# Design review: a minibinder against an NADP-dependent oxidoreductase domain-containing protein

The binder covered a surface of this NADP-dependent oxidoreductase domain-containing protein that was built mostly from loops. These presented tryptophans, tyrosines and aliphatic side chains, along with exposed backbone groups, while a helix contributed an acidic patch. All structures and changes in binding described here were computed, not measured.

Target sequence: MNQKKILREVLLPDGTKLAKLGQGTWYMGEKSRLWQQEVKALAMGIEYGMTLIDTAEMYGEGAAEELVGEAIKPYPRETLHIVSKVYPHHAGRKTIFKSCEASLRRLGLDYLDLYLLHWRGNIPLEETVECMNELVAQGKIKHWGVSNFDTEDMEELWQTPGGDRCSTNQVLYHLNSRGTEYDLQPWLKAHRLPMMAYCPMAHNLSTRQRIAQNPVVQEIAQNYGLTVEQILLCFVLGQENVMAIPKASQPDHVKDNAQVYDISIHEEDWQRINLAFPAPQHKTYLDIL

Starting binder sequence: MKAKSFNELLDFAVARGDNQKGIEEAIKAIEELNKKFKDKEKLLKRVDEETAKFLKKLKREGASEETVFKAYYYNHQMRKVAKKLFA

Co-folded model of the target and the binder:
């Protein structure tokens, strides 16, 4: 038999269901001429079931959060999972509460569903963890997690008091950056944490072109009537414990992304893709961007 | 080939399109700096001081969010290497 159907949900450790396909917002909200198009794209994504929206205080210095805040106004809050992130240098007792409150204000929200440490910095993990758990207790965030943590970082976090209350890790993952499969994805699965894949269709232009120019990828795209982007998204979402947050600033791209739940690529064709873009055979550094 | 300063190596690492190669360059920078110190706390302090100088330079130059993120991440990788040298 051929490829398994892509599941529509992943679970946080407490059983909270998240849509497996969400929406990223990096570089959105930064150009006024594109604002309305981007609001429309996010709203269309929600209509298609992409109800997890990922943003950060870093993105456009808050502009992306403001854009999300406008886009989500028409929708019942409880149907959405809103994710934001804090700079590591804001992730301590002096600043994290102000940063979280500023993000809530820009979004127009009372709480975040997920609040992520954007990458690891110099503030001790114990301090950040204490503050994150305090934010949960205050009801300002429902869950917290991390981003850009490799396996060793996750192990250190797990040994930090209260650190095992981390709900997710957001990292780079796509067909040309499969390093997380070596030990990070198994580790996360063993600890019941979903992995959130950012830039699932590759941000780097030369990387995207290399994938798009690959003869196996082109042949599969032609045979199935798919875009290269749809194949890339199918690869990421095909991983059991992985969800994806592709950015789509144009409504037509949002529609293309939504169609991936109905795509079934035959296992023999996935085997051909694996030969062209092989799984990791040894540990590499965690890729970024 | 002339020896690069720590900031020149970090600047080179951030500019690379191959992230694995960029991290390798950042690690080389920490290994060169380690030849001088032989003390974990002094090495970590120097790494953080040099990274802070680099970040100020990036901000002054109007560097992209992508470039700033790479600098922070490479600092993290360098700190991990520094800690292992004294483990």
């Amino acid at each position: 038999m051929n490829q398994k159907k892509i599941l529509r949900e992943v679970l946080l450790p407490d059983g909270t269901k998240l849509a497996k396909l969400g929406q990223g917002t990096w570089y959105m909200g930064e150009k006024s001429r594109l604002w309305q198009q981007e609001v429309k794209a996010l709203a269309m994504g929600i209509e298609y079931g992409m109800t997890l929206i990922d943003t950060a205080e870093m993105y456009g210095e808050g502009a992306a959060e403001e854009l999300v805040g406008e886009a989500i106004k028409p929708y019942p809050r409880e149907t959405l999972h809103i994710v934001s992130k804090v700079y590591p240098h804001h992730a301590g007792r002096k600043t994290i509460f102000k940063s979280c409150e500023a993000s809530l204000r820009r979004l127009g929200l009372d709480y975040l569903d997920l609040y992520l440490l954007h990458w690891r910095g110099n503030i001790p993990l114990e301090e950040t963890v204490e503050c994150m758990n305090e934010l949960v207790a205050q009801g300002k965030i429902k869950h917290w997690g991390v981003s850009n943590f490799d396996t060793e970082d996750m192990e250190e976090l797990w040994q930090t008091p209260g650190g095992d209350r981390c709900s997710t890790n957001q990292v780079l993952y796509h067909l040309n950056s499969r390093g997380t499969e070596y030990d990070l994805q198994p580790w996360l699965k063993a600890h019941r944490l979903p992995m959130m894949a950012y830039c699932p269709m590759a941000h780097n232009l030369s990387t995207r072109q290399r994938i798009a120019q690959n003869p196996v990828v082109q042949e599969i795209a032609q045979n199935y009537g798919l875009t290269v982007e749809q194949i890339l998204l199918c690869f990421v979402l095909g991983q059991e414990n992985v969800m994806a947050i592709p950015k789509a600033s144009q409504p037509d791209h949002v529609k293309d992304n939504a169609q991936v739940y109905d795509i079934s690529i035959h296992e023999e064709d996935w085997q051909r893709i694996n030969l062209a873009f092989p799984a990791p055979q040894h540990k590499t550094y965690l890729d970024i961007l | 080939m002339k020896a690069k300063s720590f900031n020149e190596l970090l600047d080179f690492a951030v500019a690379r399109g191959d992230n694995q190669k960029g991290i390798e360059e950042a690690i080389k920078a920490i290994e060169e700096l380690n030849k001088k110190f032989k003390d974990k706390e002094k090495l970590l302090k120097r790494v953080d001081e040099e990274t802070a100088k680099f970040l100020k330079k990036l901000k002054r130059e109007g560097a992209s969010e992508e470039t700033v993120f790479k600098a922070y991440y490479y600092n993290h990788q360098m700190r991990k290497v520094a800690k292992k040298l004294f483990a």

The 87-residue binder met the target mainly through helix 4, with further contacts from helix 2 and the loop before it. Each variant was made from the working design, meaning the best one up to that point, and compared with it.

## Variant 1: N19→Y

Binder loop residue N19 rested against target I288 and hydrogen-bonded to its backbone. The prediction flagged N19→Y as a possible loss of affinity, and it was dropped.

Tyrosine still touched I288 but made no hydrogen bond, and binder Y73 lost its bond to the backbone of target L286. The bulky ring may have disturbed the fit along this target loop.

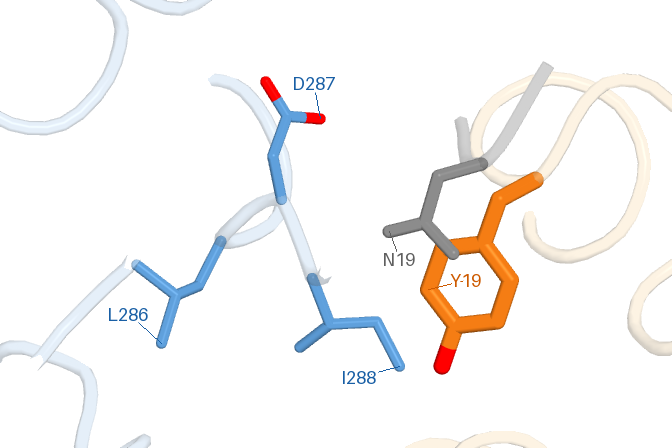
N19→Y near target L286, D287 and I288, with the old side chain in gray, the new one in orange and target residues in blue. These views use one predicted model apiece and draw its polar contacts as dashes; the discussion ignores those that don't recur across predictions.

## Variant 2: Y73→K

On binder helix 4, Y73 lay against target I288 and hydrogen-bonded to the L286 backbone. Once Y73→K was introduced, the modelled interaction weakened, so tyrosine stayed.

Lysine kept the I288 contact without the hydrogen bond, while binder E65 gained packing against target W26. A flexible, charged chain was probably a poor substitute for a rigid ring holding a hydroxyl near the backbone.

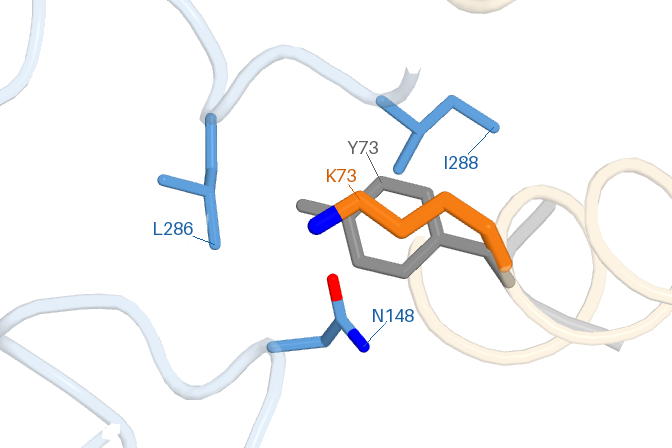
Y73→K with target N148, L286 and I288.

## Variant 3: H76→E

Binder H76, on helix 4, touched target R120 and hydrogen-bonded to D153. With H76→E in place, predicted binding was about the same, and the edit was not kept.

Glutamate stayed against R120 but lost the bond to D153. Binder Y73 also lost its bond to target L286, which suggested that neither link was indispensable.

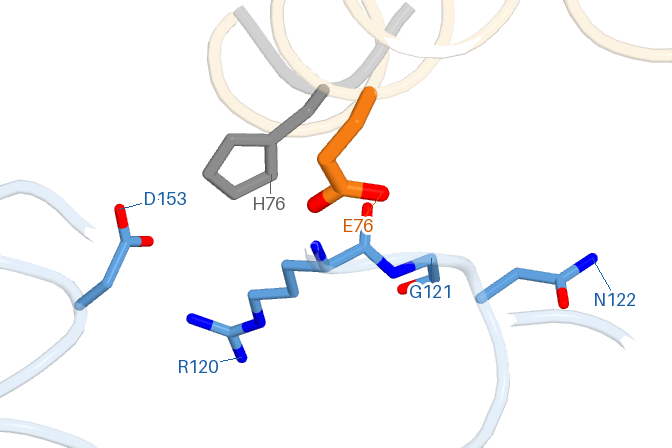
H76→E with target R120, G121, N122 and D153.

## Variant 4: K80→R

Further along helix 4, binder K80 formed salt bridges with target E152 and D153. With K80→R applied, binding was expected to hold steady, and lysine was retained.

Arginine preserved the bridges and packed against E152, and binder K70 reached target L289. Either positive side chain appeared to suit the acidic patch.

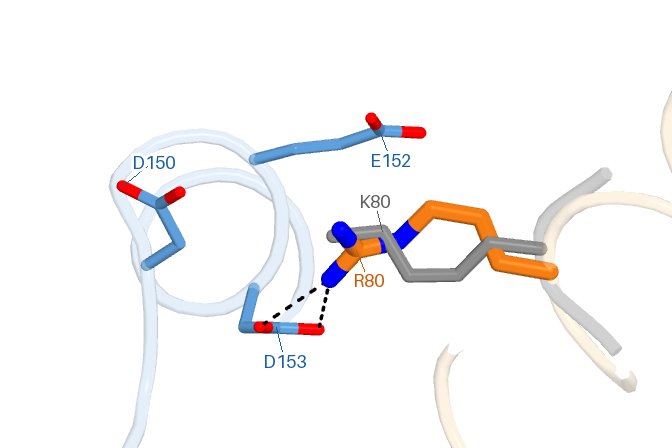
K80→R beside target D150, E152 and D153.

## Variant 5: E66→S

Binder E66, early in helix 4, contacted target W26 and L289 and hydrogen-bonded to H203. E66→S left computed affinity essentially as it was and was not carried forward.

Serine kept only the W26 contact, while binder N19 picked up target D287. The longer reach of glutamate seemed to bring little net benefit.

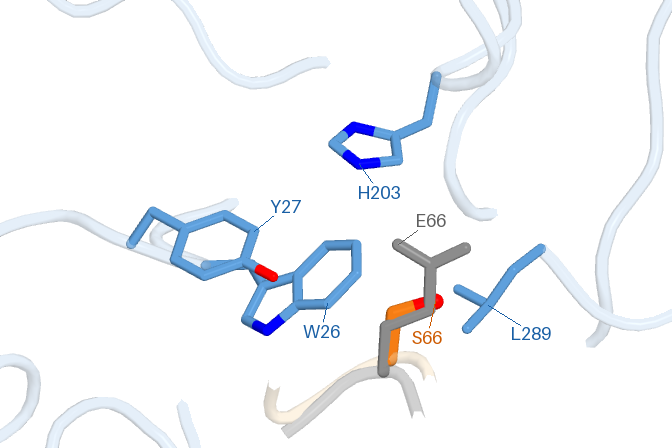
E66→S with target W26, Y27, H203 and L289.

## Variant 6: K38→D

K38 sat in a binder loop and made no lasting contact with the target. K38→D was a predicted improvement and became part of the working design.

Aspartate also stayed clear of the target, so contacts did not explain the gain. An effect on overall charge or loop conformation was possible.

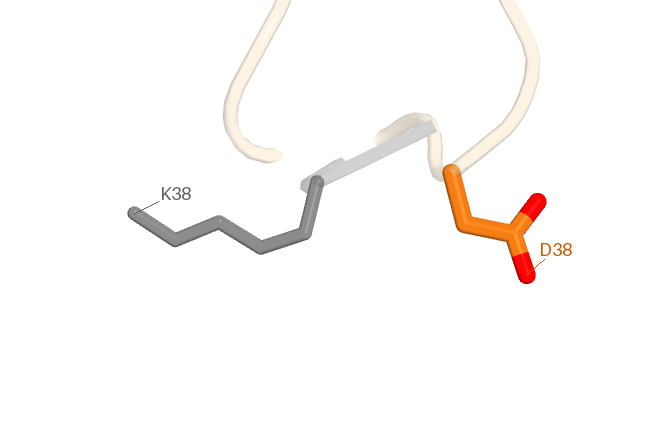
K38→D, with no target residue near enough to be drawn.

## Variant 7: Y72→W

Binder Y72, in the middle of helix 4, nestled against target Y87, P88, H89 and W119. Y72→W was flagged for a predicted loss of affinity and set aside.

Tryptophan touched only W119, and binder Y73 lost its contact with target N148 and its bond to the L286 backbone. The larger ring probably did not fit the space that tyrosine occupied.

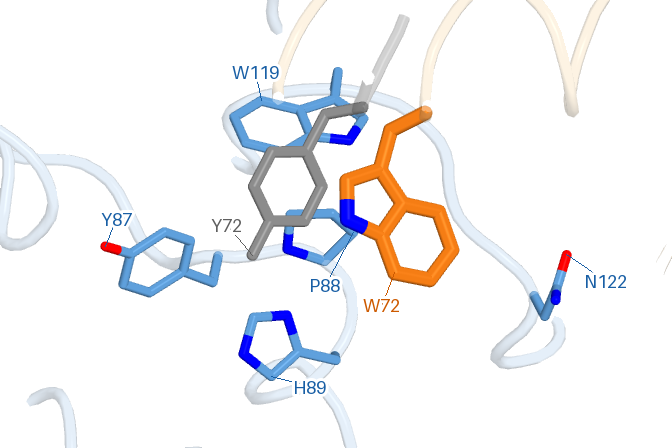
Y72→W among target Y87, P88, H89, W119 and N122.

## Variant 8: K59→F

K59, on binder helix 3, only grazed target E61. Once K59→F was made, the computed interaction weakened, and the edit was discarded.

Phenylalanine found no stable partner. Binder Y72 lost target H89, although binder K80 gained a salt bridge to target E152. Trading a positive charge near E61 for an unpartnered hydrophobic ring may have been costly, but the contacts gave no firm answer.

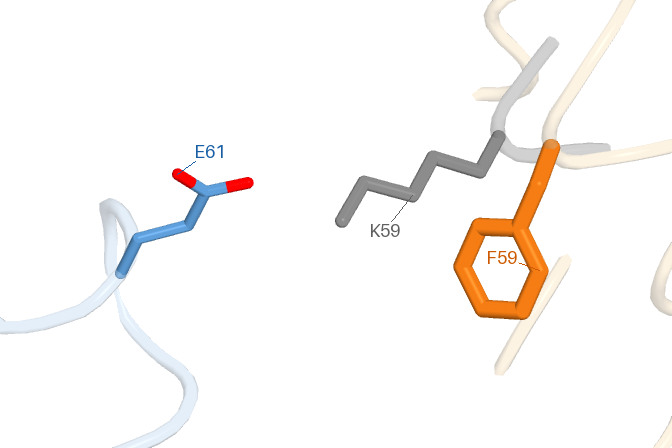
K59→F near target E61.

## Variant 9: F69→H

Binder F69, on helix 4, packed among target W119, N148, Y198, I288 and L289. With F69→H in place, the binder was predicted to bind about equally well, and phenylalanine stayed.

Histidine lay against target W26, M58 and W119, and binder K80 gained packing against target D153. This broad, largely hydrophobic area apparently offered a smaller, more polar ring alternative partners.

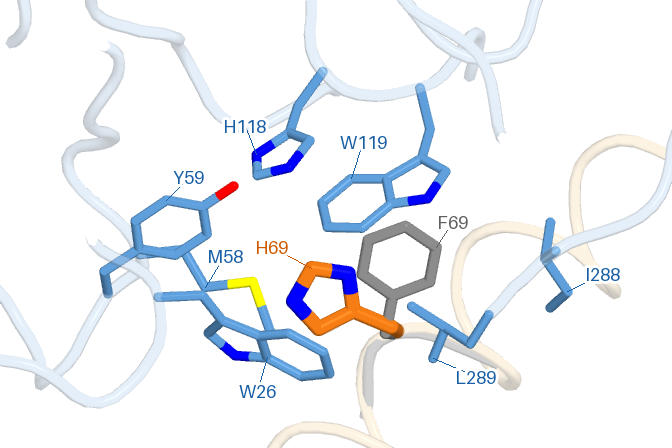
F69→H with target W26, M58, Y59, H118, W119, I288 and L289.

## Variant 10: N75→H

N75, on binder helix 4, made only glancing contact with target G121. With N75→H applied, predicted binding was enhanced, and the edit joined K38→D in the working design.

Histidine merely brushed target N122. Its ring may have filled the edge of the interface better, though so faint a contact left the cause uncertain.

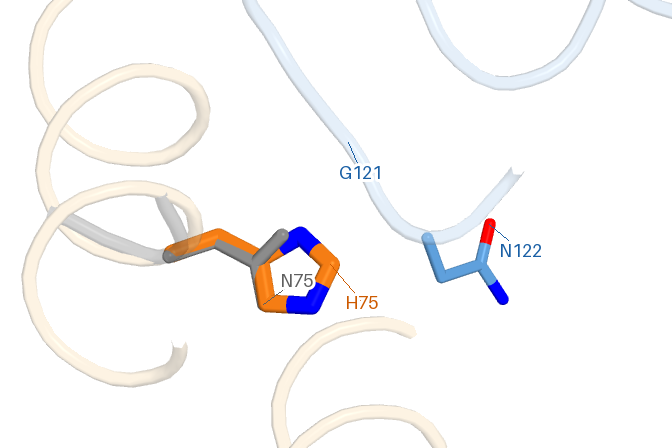
N75→H beside target G121 and N122.

## Variant 11: R79→V

Binder R79, a turn further along helix 4, leaned on target N122. R79→V lowered the computed affinity and was not adopted.

Valine made no consistent contact with the target. It was probably too short to reach that loop, and its branched side chain is also less favorable in a helix.

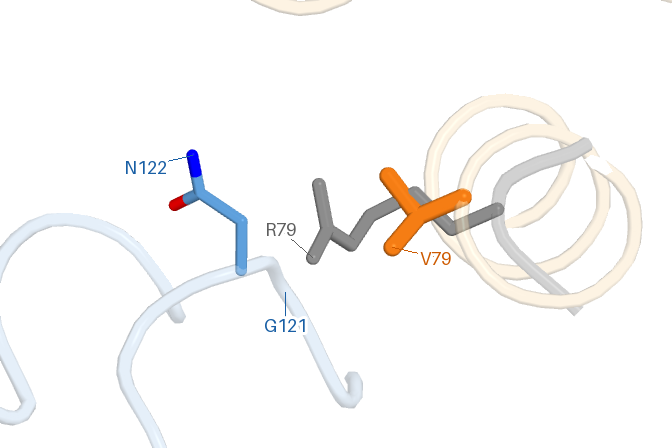
R79→V with target G121 and N122.

## Variant 12: Y72→V

In the working design, binder Y72 still spanned target Y87, P88, H89 and W119. Y72→V was a large predicted regression, and tyrosine remained.

Valine reached only W119. Binder D48, E65 and E66 lost contacts with target N122, W26 and Y27, respectively, and new contacts from binder Q20, K70 and Y73 did not compensate. Together with the tryptophan result, this suggested that the site favored the shape of tyrosine over hydrophobicity or bulk alone.

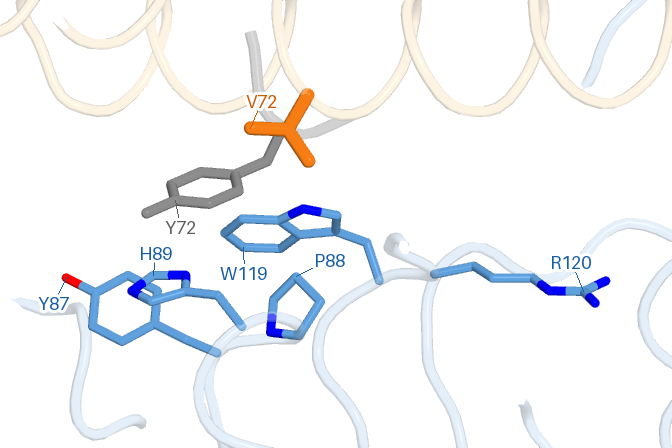
Y72→V among target Y87, P88, H89, W119 and R120.

## Variant 13: F69→Q

At this stage binder F69 contacted target W26, W119, Y198, I288 and L289. The prediction marked F69→Q as roughly neutral for affinity, and the working design was unchanged.

Glutamine touched target W26, M58, W119 and L289, with some repacking of binder E65, E66 and K70. An aromatic ring therefore seemed unnecessary here.

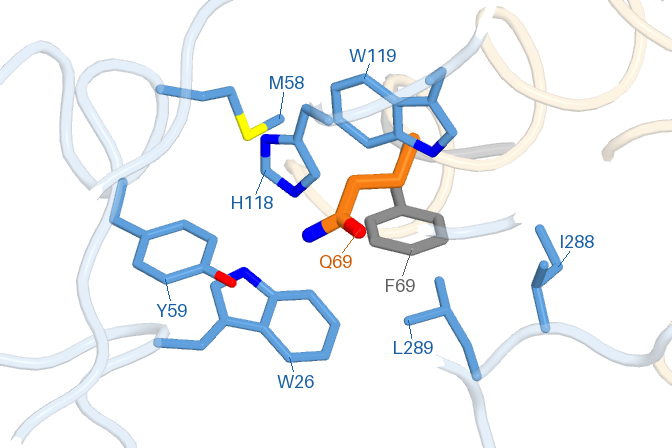
F69→Q with target W26, M58, Y59, H118, W119, I288 and L289.

## Variant 14: G17→A

G17, in the binder loop before helix 2, had no persistent target contact. Once G17→A was introduced, the modelled interaction strengthened, and the edit was carried forward with K38→D/N75→H.

Alanine only skimmed target I288, but its neighbors shifted. Binder Q20 gained contact with target T284 and a hydrogen bond to D287, and binder E24 met target Y285. Binder N19 gave up its packing and hydrogen bond with target I288, and binder Y73 left target W119. Alanine may have stiffened the loop and seated helix 2 better. This also made the lost N19 bond an unlikely sole cause of the N19→Y result.

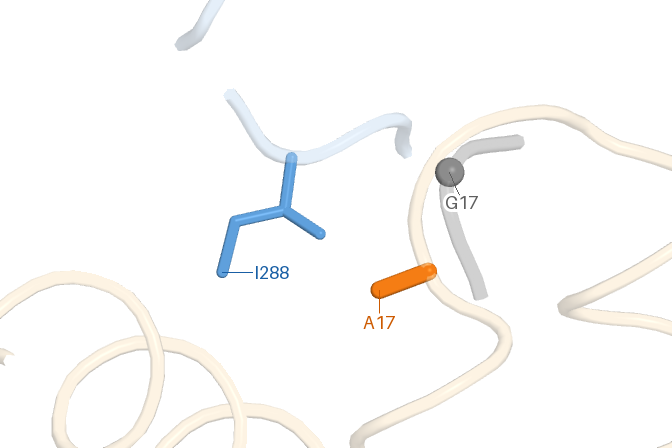
G17→A near target I288, with the old binder superimposed on the new pose.

## Variant 15: E65→D

Binder E65, early in helix 4, hydrogen-bonded to target W26 and the G60 backbone, touched Y27 and Y59, and lay near the like-charged E30. With E65→D in place, expected binding was much the same, so glutamate stayed.

Aspartate kept the W26 bond and packed against W26 and Y27, still near E30, but lost Y59 and G60. Binder E66 rearranged its contacts with target Y27 and H203, and binder V68 lost target M58. These gains and losses plausibly cancelled.

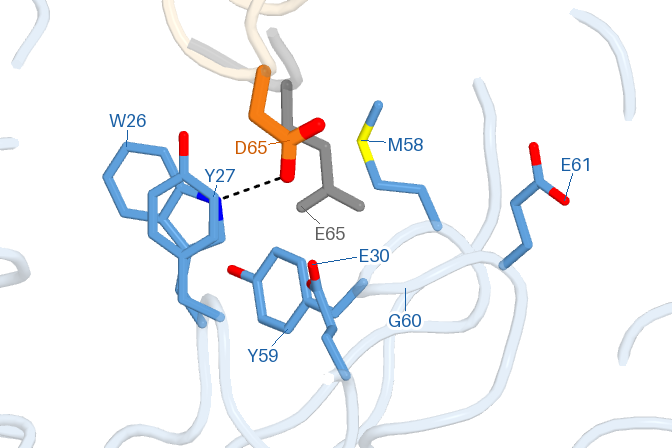
E65→D with target W26, Y27, E30, M58, Y59, G60 and E61.

## Variant 16: F69→Q

With A17 now in the binder, its F69 lay against target W26, M58, Y59, W119 and L289. When F69→Q was applied to this background, predicted binding was maintained, and the edit was not taken up.

Glutamine touched target M58, W119 and L289 and hydrogen-bonded to H118 and W119. Among other shifts, binder D48 gained a bond to target N122, while binder Y72 lost target H89 and binder R79 lost its bond to target G121. New polar contacts may have offset the lost ring packing.

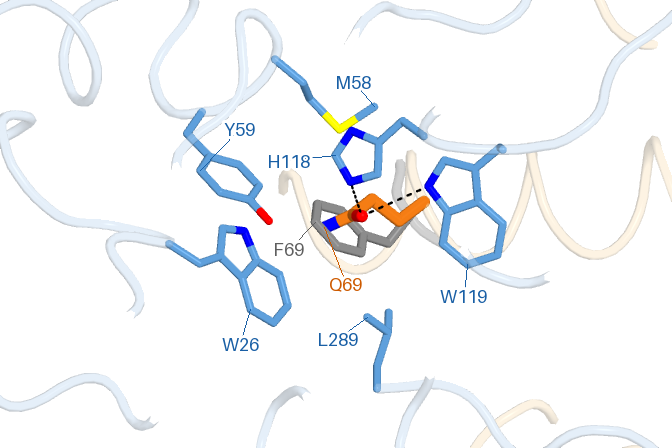
F69→Q with target W26, M58, Y59, H118, W119 and L289.

## The final design: G17→A/K38→D/N75→H

The best design overall carried G17→A/K38→D/N75→H. It ranked far above the start in predicted binding, and its interface was modelled with confidence.

Final binder sequence: MKAKSFNELLDFAVARADNQKGIEEAIKAIEELNKKFDDKEKLLKRVDEETAKFLKKLKREGASEETVFKAYYYHHQMRKVAKKLFA

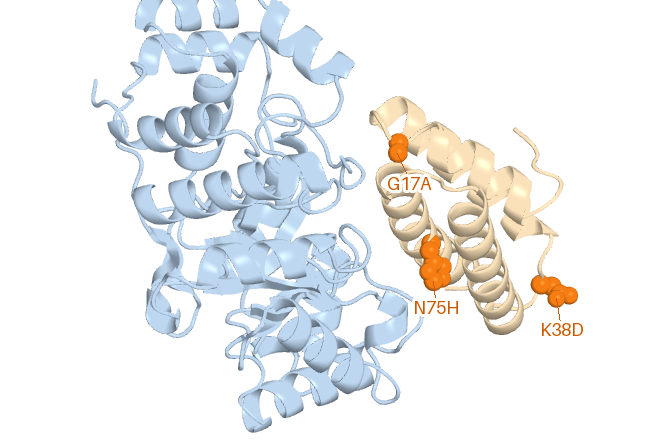
The whole final complex, with the target in pale blue, the binder in pale orange and the side chains of G17→A/K38→D/N75→H as orange spheres.

## What this target wants from a binder

The predictions favored a binder whose helix 4 carried Y72 against target Y87, P88, H89 and W119, Y73 against target I288 and the L286 backbone, and a long side chain such as R79 reaching target N122. On helix 2, binder Q20, I23, E24 and I27 gathered around target Y285, although none was edited. The predictions also preferred alanine at binder position 17, aspartate at 38 and histidine at 75, all at or beyond the rim of the interface.

There was latitude at other binder positions: phenylalanine, histidine or glutamine at 69, either acid at 65, glutamate or serine at 66, histidine or glutamate at 76, and lysine or arginine at 80. The models disfavored tyrosine at 19, phenylalanine at 59, lysine at 73, valine at 79 and tryptophan at 72. Shrinking Y72 to valine carried the largest predicted penalty.